# Tuning a minibinder against RNA polymerase subunit sigma-24

The starting design is a three-helix minibinder of 72 residues, set against a largely helical surface of RNA polymerase subunit sigma-24 from Pseudomonadota.

Target sequence: MSLKSELHTHIQSLRRYALVLTRNRDAAEDLVQETLTKAIARAETWQPGTALRPWLFRILHNTHVSDIRRRQVREVAAPDLPEPISPESQQHHAELRQVLAALDRLPEAQRAPIVLVALEGMSYKEAACSLDVPLGTFMSRLGRGREALRKLMDEPQPRNDSVFAVGGRHAT

Starting design: GKEELIDIVRFFIKMAKFPFEYAILLASGEEDRRELEKEARKRVSDFKKALEKILAADSEEDYTRAFNDQFM

Backbone model:
């Protein structure tokens, strides 16, 4: 089984993951191209008979993290969404922005486990392999990430009514 | 416990929905968009099937197997 004959079966999956990571079509295409270039250049280090998908996703993930590190700050991008056409589109875009913003507030170590399972449908074992961590570490990070995300999605705004409006407290 | 596994699967059903919606809205072509929609429906359907098996299970062995078949 050749590496080239299998790479093309994963391109759409890599693209979708890259889009979620970069929030930008051009950056996602660059990330996928760089991932495939690295995979071909490193073909002899891939163990035939082992799962290609976790190996490819490890390369993509490491490339993305390296790009962020070179910029020295993870850029928090507002989602680039098309203009809503309907009231239902407006509600969906608002919910989507909320979820994406909450994911961006997680440490990468907690975000990556959630996205690999939820978006890519990886088993816990496959995702742990992609992140190069023991399964127990993966499950701990996933648990922490799930709890942190739940709190971010449910967390009320910091209370500003400790700064009472003068004479405006409704005591009647 | 069974409730913990239910909570985990419900979390993944919710979390699968939104990243696919983002990718679909940014897709550049109709074929790409259609393919992403198909994948999104499949991912959510797979997680919902696992949830239904967990909910219907009468034993720890059965709901643990249902969870592990999908996630482990």
């Amino acid at each position: 089984m050749s590496l080239k004959s299998e790479l093309h079966t994963h391109i759409q999956s890599l693209r979708r993951y890259a889009l979620v990571l970069t929030r930008n079509r051009d950056a996602a295409e660059d990330l996928v191209q760089e991932t495939l270039t690295k995979a071909i250049a490193r073909a002899e280090t891939w163990q035939p008979g082992t799962a290609l998908r976790p190996w490819l996703f490890r390369i993509l993930h490491n490339t993305h993290v390296s790009d962020i590190r070179r910029r020295q700050v993870r850029e928090v991008a507002a989602p680039d969404l098309p203009e809503p056409i309907s009231p239902e589109s407006q509600q969906h875009h608002a919910e989507l922005r909320q979820v994406l913003a909450a994911l961006d507030r997680l440490p990468e170590a907690q975000r990556a486990p959630i996205v690999l399972v939820a978006l890519e449908g990886m088993s816990y074992k496959e995702a742990a392999c992609s992140l190069d961590v023991p399964l127990g570490t993966f499950m701990s990070r996933l648990g922490r990430g799930r709890e942190a995300l739940r709190k971010l999605m449910d967390e009320p705004q910091p209370r500003n009514d400790s700064v009472f409006a003068v004479g405006g407290r409704h005591a009647t | 416990g069974k409730e913990e596994l239910i909570d985990i699967v419900r979390f993944f059903i919710k979390m699968a929905k939104f990243p696919f919606e983002y990718a679909i809205l940014l897709a550049s072509g109709e074929e790409d968009r259609r393919e992403l929609e198909k994948e999104a429906r499949k991912r959510v359907s797979d997680f919902k099937k696992a949830l239904e098996k967990i909910l219907a299970a009468d034993s720890e062995e059965d709901y643990t197997r249902a969870f592990n078949d999908q996630f482990m």

The binder's first helix lays F11, F12, M15, F18, F20 and Y22 against mostly hydrophobic target side chains. Its second brings R43 to the target's L119–G121 stretch, and its third puts F67 and F71 against target Y124. All structures and binding effects here come from evaluating computer models, and none is measured.

## Trial 1: R43Y

What does tyrosine do in place of arginine in the second helix?

Result: R43Y is predicted to be very harmful. R43 hydrogen-bonds to the backbone of target L119 and E120, despite lying near the like-charged R16 and R53. Tyrosine keeps only the E120 bond, while binder F12 loses target Y124 and binder M15 loses target I114. The rigid ring may disturb the surrounding fit.

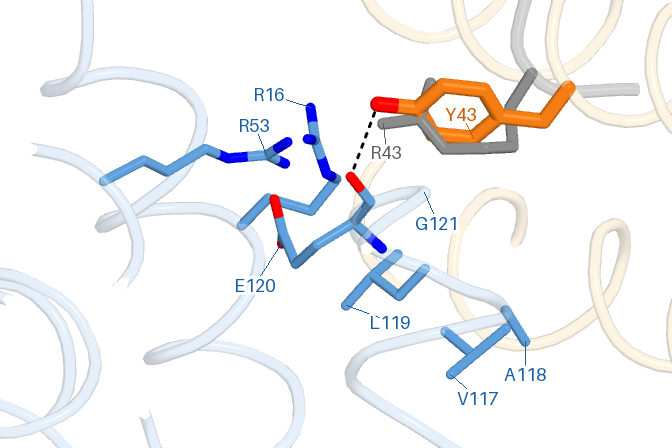
R43Y near target L119, E120 and G121, with the old side chain gray, the new one orange and target residues blue. Each close-up shows one of several predicted models, with close polar atoms joined by dashes; only those that persist from model to model count as bonds in the text.

## Trial 2: F18K

Can lysine stand in for this first-helix phenylalanine?

Result: The substitution is predicted to be harmless, with no gain. Lysine retains the ring's contacts with target L96 and V99 and adds a salt bridge to E95, which may offset the smaller hydrophobic surface. F18 stays.

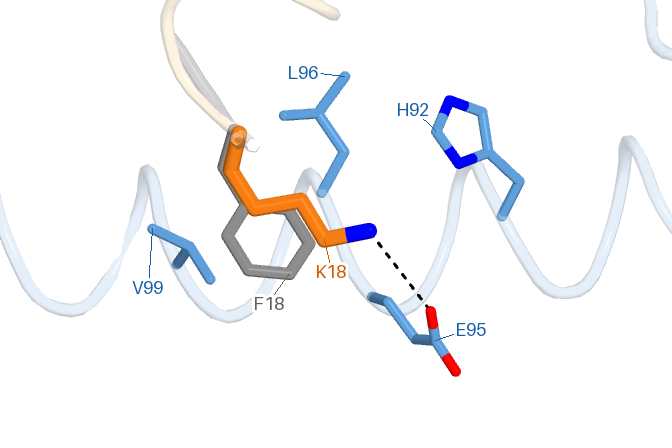
F18K beside target E95, L96 and V99.

## Trial 3: F67M

What follows when a third-helix ring becomes a flexible methionine?

Result: This variant is predicted to bind far more weakly. F67 rests against target Y124, whereas the methionine variant cannot be placed reliably. Aromatic packing may matter here, though its loss cannot be traced in detail.

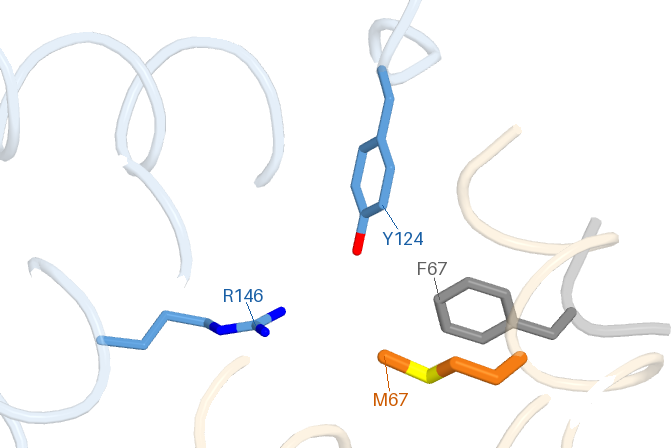
F67M with target Y124 and R146.

## Trial 4: F12Y

Does adding a hydroxyl to this first-helix ring matter?

Result: Predicted binding is about the same. Tyrosine keeps target V117, Y124 and L142 and gains a hydrogen bond to Y124, but gives up A118. Binder L36 also leaves target R16. Gains and losses seem to balance, and F12 remains.

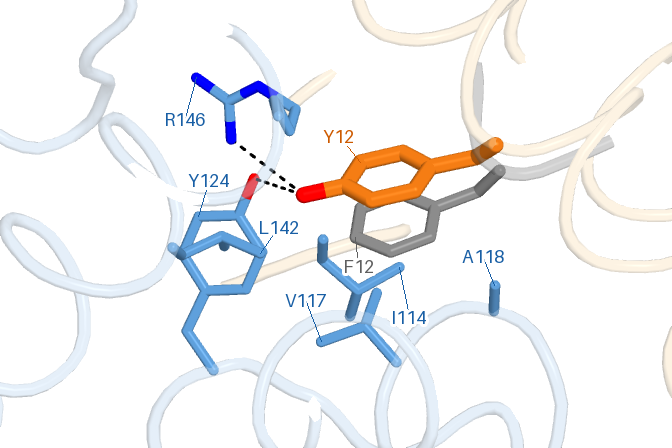
F12Y among target V117, A118, Y124 and L142.

## Trial 5: E35Y

How does tyrosine compare with glutamate at this second-helix position?

Result: E35Y is predicted to be harmless but no better. Glutamate only grazes target Q12, while tyrosine lies against it and forms a hydrogen bond. Binder E21 also bonds to target H92. These additions bring no evident benefit, so E35 is kept.

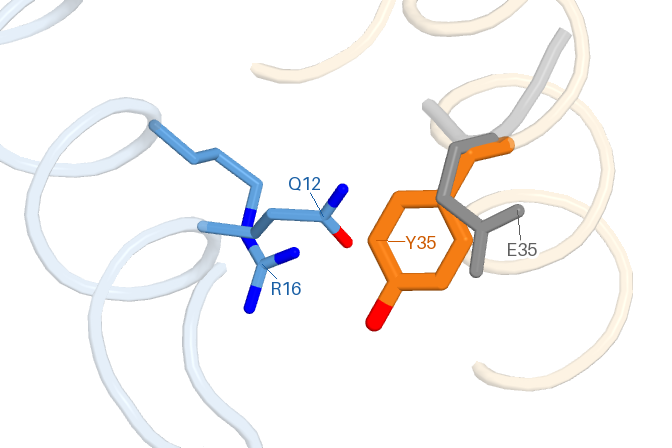
E35Y near target Q12 and R16.

## Trial 6: F20D

What happens with aspartate in place of this first-helix phenylalanine?

Result: Much weaker binding is predicted. F20 lies against target R16 and L119. An acid might seem a natural partner for arginine, but the variant finds no dependable placement. Short, charged aspartate probably cannot replace the ring's broad nonpolar surface.

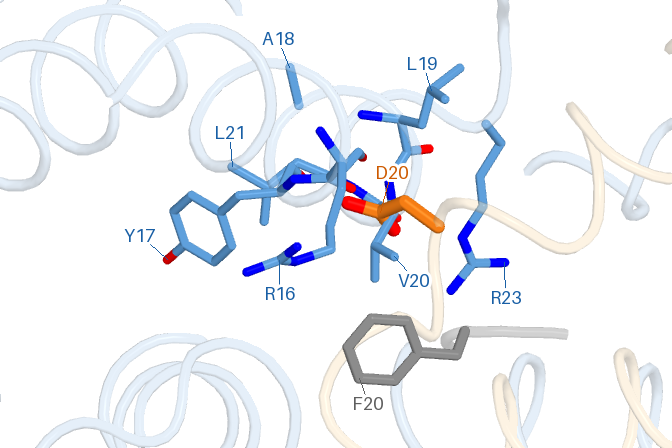
F20D laid onto the earlier design's pose, with target R16, L19 and V20.

## Trial 7: F71P

What does proline do at the end of the third helix?

Result: F71P is predicted to be severely harmful. F71 touches target V117 and Y124 and makes a backbone-to-backbone hydrogen bond with Y124. Proline, which has neither an aromatic ring nor a backbone NH, holds no stable contact.

The binder shifts, and its M15 loses target I114 and L149 while its E39 loses a salt bridge to target R16. New contacts, including binder K17 with target E95, apparently cannot compensate.

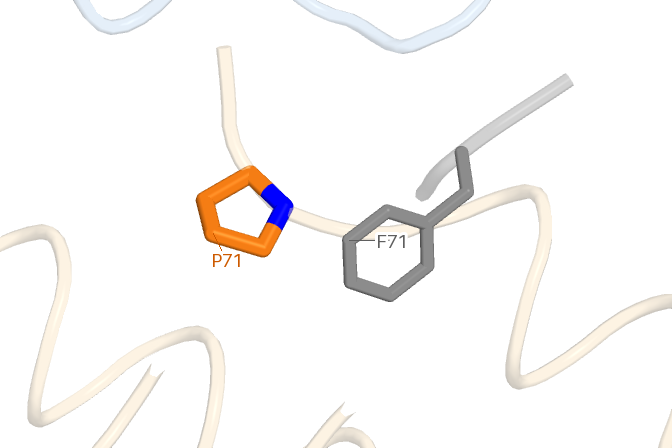
F71P, with the old binder laid onto the new pose and no target residue close enough to draw.

## Trial 8: F11L

Is leucine equivalent to phenylalanine at this first-helix position?

Result: The variant is predicted to bind much more weakly. Both side chains reach target I114, R146 and L149, so the partners alone do not explain it. Leucine may fill the space less well. The surroundings also rearrange: binder M15 trades target L149 for L119, and binder R43 loses its bond to target E120.

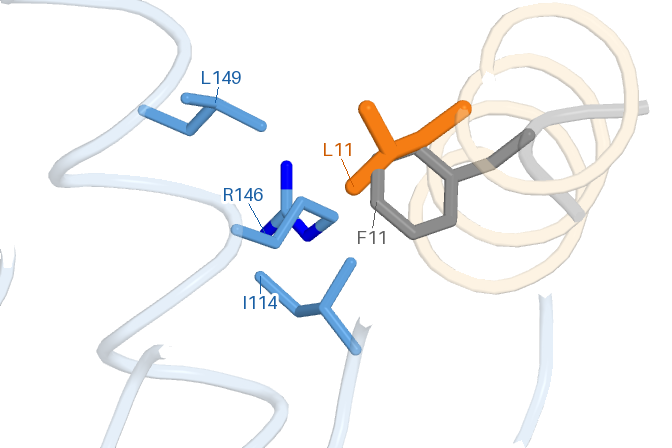
F11L against target I114, R146 and L149.

## Trial 9: M72L

What if the binder ends in leucine instead of methionine?

Result: The change is predicted to be neutral. Either hydrophobic side chain meets target Y124. Binder E21 gains a hydrogen bond to target H92 as binder R43 loses its bond to target E120. M72 stays.

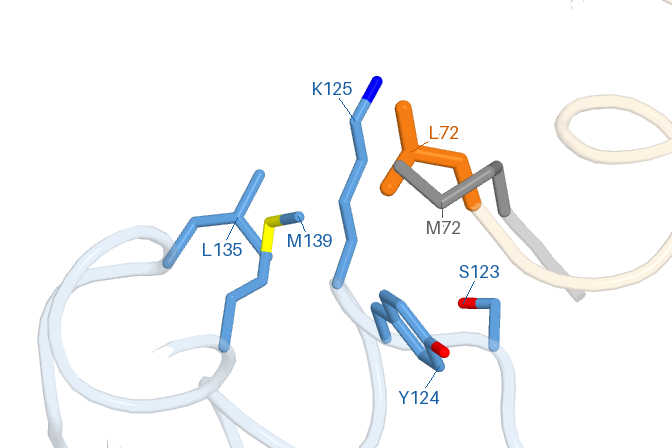
M72L near target Y124 and M139.

## Trial 10: R43L

How does leucine fare in place of the second-helix arginine?

Result: R43L is predicted to be harmless, though not an improvement. Leucine touches target L119 and G121, shedding both the backbone hydrogen bonds and the like-charge encounter, effects that may cancel. Arginine is retained but appears dispensable, which suggests that tyrosine's trouble lies in its shape.

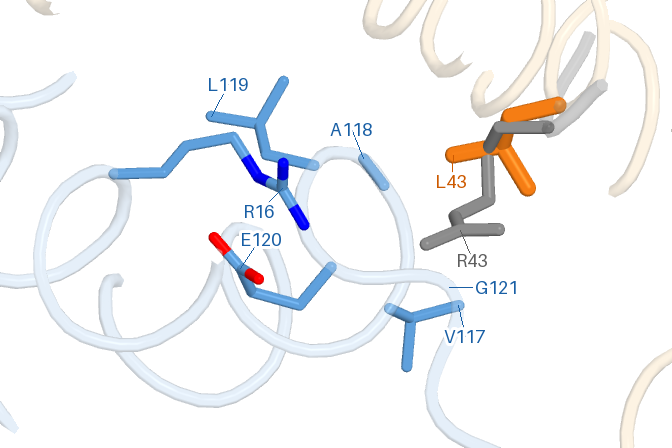
R43L beside target L119, E120 and G121.

## Trial 11: L26E

What does glutamate do in place of leucine late in the first helix?

Result: L26E is predicted to be helpful and becomes the best design so far. L26 makes a backbone hydrogen bond to target R25, while glutamate instead rests against target L19. A negative charge may suit the nearby target R23 and R25, but no salt bridge appears, so the cause is uncertain.

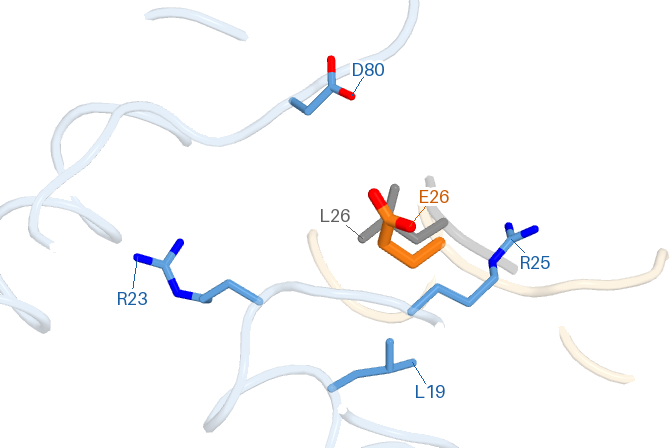
L26E near target L19, R23 and R25.

## Trial 12: F18K

With L26E in place, what does lysine now do at position 18?

Result: This time the variant is predicted to bind more weakly. F18 contacts target E95, L96 and V99. Lysine retains L96 and V99, forms a salt bridge with E95 and hydrogen-bonds to H92. The contacts do not explain the difference from its earlier neutral outcome, but the surrounding design seems to matter. F18 stays.

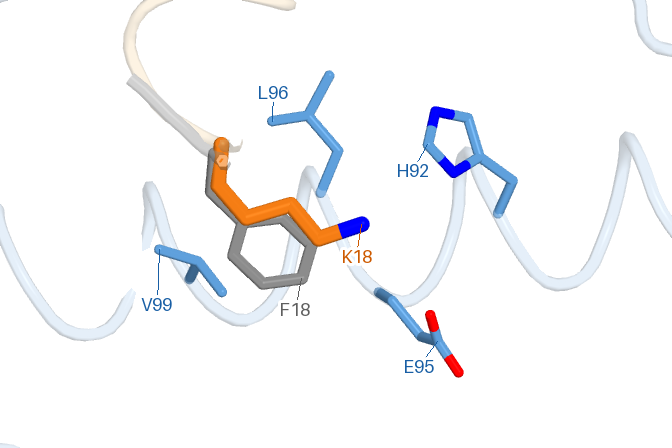
F18K with target H92, E95, L96 and V99.

## Trial 13: F18H

Can histidine take the same position?

Result: F18H is predicted to be harmful. The smaller, more polar ring keeps target E95 and V99 but loses L96, and binder P19 and Y22 both leave target V20. Reduced hydrophobic coverage is a plausible cause.

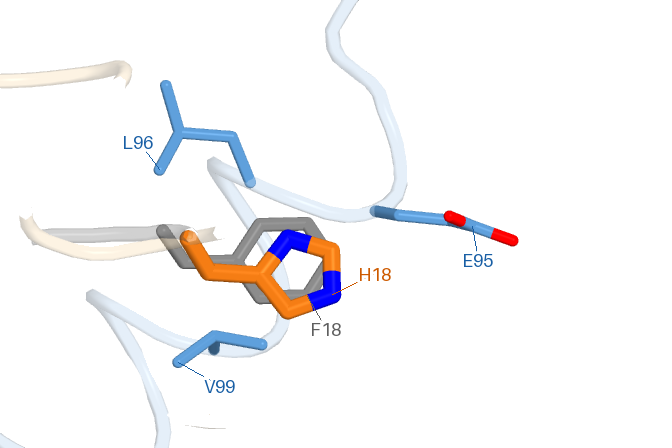
F18H beside target E95, L96 and V99.

## Trial 14: F18W

And what about tryptophan?

Result: Predicted binding is essentially unchanged. Tryptophan keeps target V99 and trades E95 and L96 for M153. It loses L96 just as histidine does, so overall nonpolar surface may matter more than that particular partner. Phenylalanine remains.

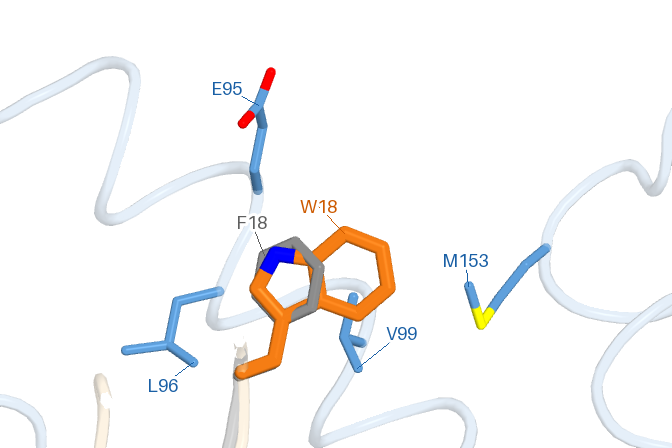
F18W with target L96, V99 and M153.

## Trial 15: P19L

What happens when this first-helix proline becomes leucine?

Result: The variant is predicted to bind more tightly and is now the best design so far. Proline touches target V20 and L119, whereas leucine keeps L119 and reaches V115. Binder Y22 loses its hydrogen bond to the backbone of target R23. Leucine may fill this hydrophobic patch better, and it may also steady the helix.

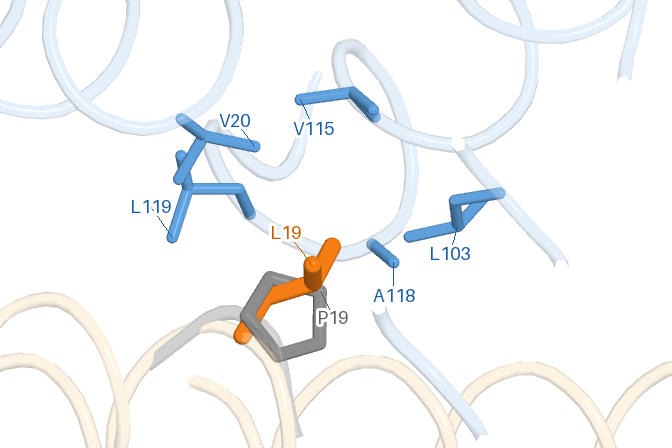
P19L among target V20, V115 and L119.

## Trial 16: M15L

Does branched leucine differ from methionine in the middle of the first helix?

Result: M15L is predicted to be harmless, without benefit. Both residues touch target I114 and L149, but leucine exchanges V99 and L103 for A118, and binder F12 loses target Y124. The site seems to accept either hydrophobic shape, and M15 is kept.

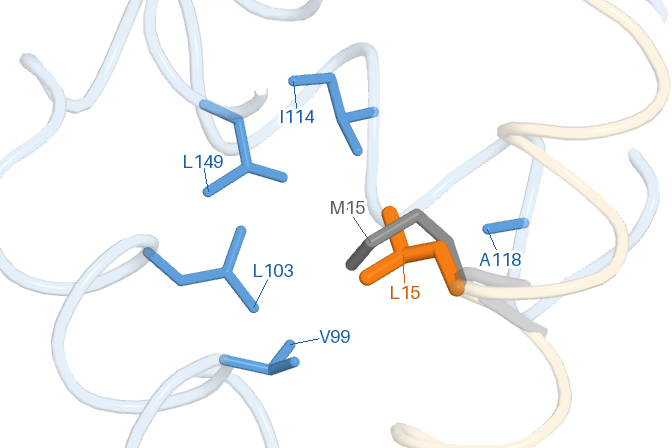
M15L among target V99, L103, I114, A118 and L149.

## The final design

The best design overall carries P19L/L26E and is predicted to bind far more tightly than the start. Its interface is modelled with confidence and includes the backbone hydrogen bond from binder position 26 to target R25 once again.

Final sequence: GKEELIDIVRFFIKMAKFLFEYAILEASGEEDRRELEKEARKRVSDFKKALEKILAADSEEDYTRAFNDQFM

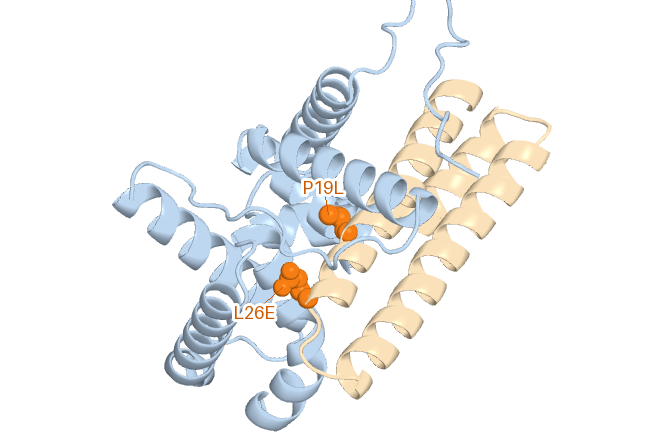
The whole final complex, with the target pale blue, the binder pale orange and the side chains that differ from the start as orange spheres.

## What this target wants from a binder

The predictions favor an aromatic framework: binder F11 against target I114, R146 and L149, binder F20 against target R16 and L119, and binder F67 and F71 against target Y124. They also favor leucine at binder position 19, reaching target V115 and L119, and glutamate at 26, near target L19 and R25.

Other binder positions allow some choice: phenylalanine or tyrosine at 12, methionine or leucine at 15 and 72, phenylalanine or tryptophan at 18, glutamate or tyrosine at 35, and arginine or leucine at 43.

The models argue against F11L, F20D, R43Y, F67M and F71P, and against lysine or histidine at 18 once L26E is present. An added hydrogen bond or salt bridge does not by itself improve predicted binding, so preserving the hydrophobic fit comes first.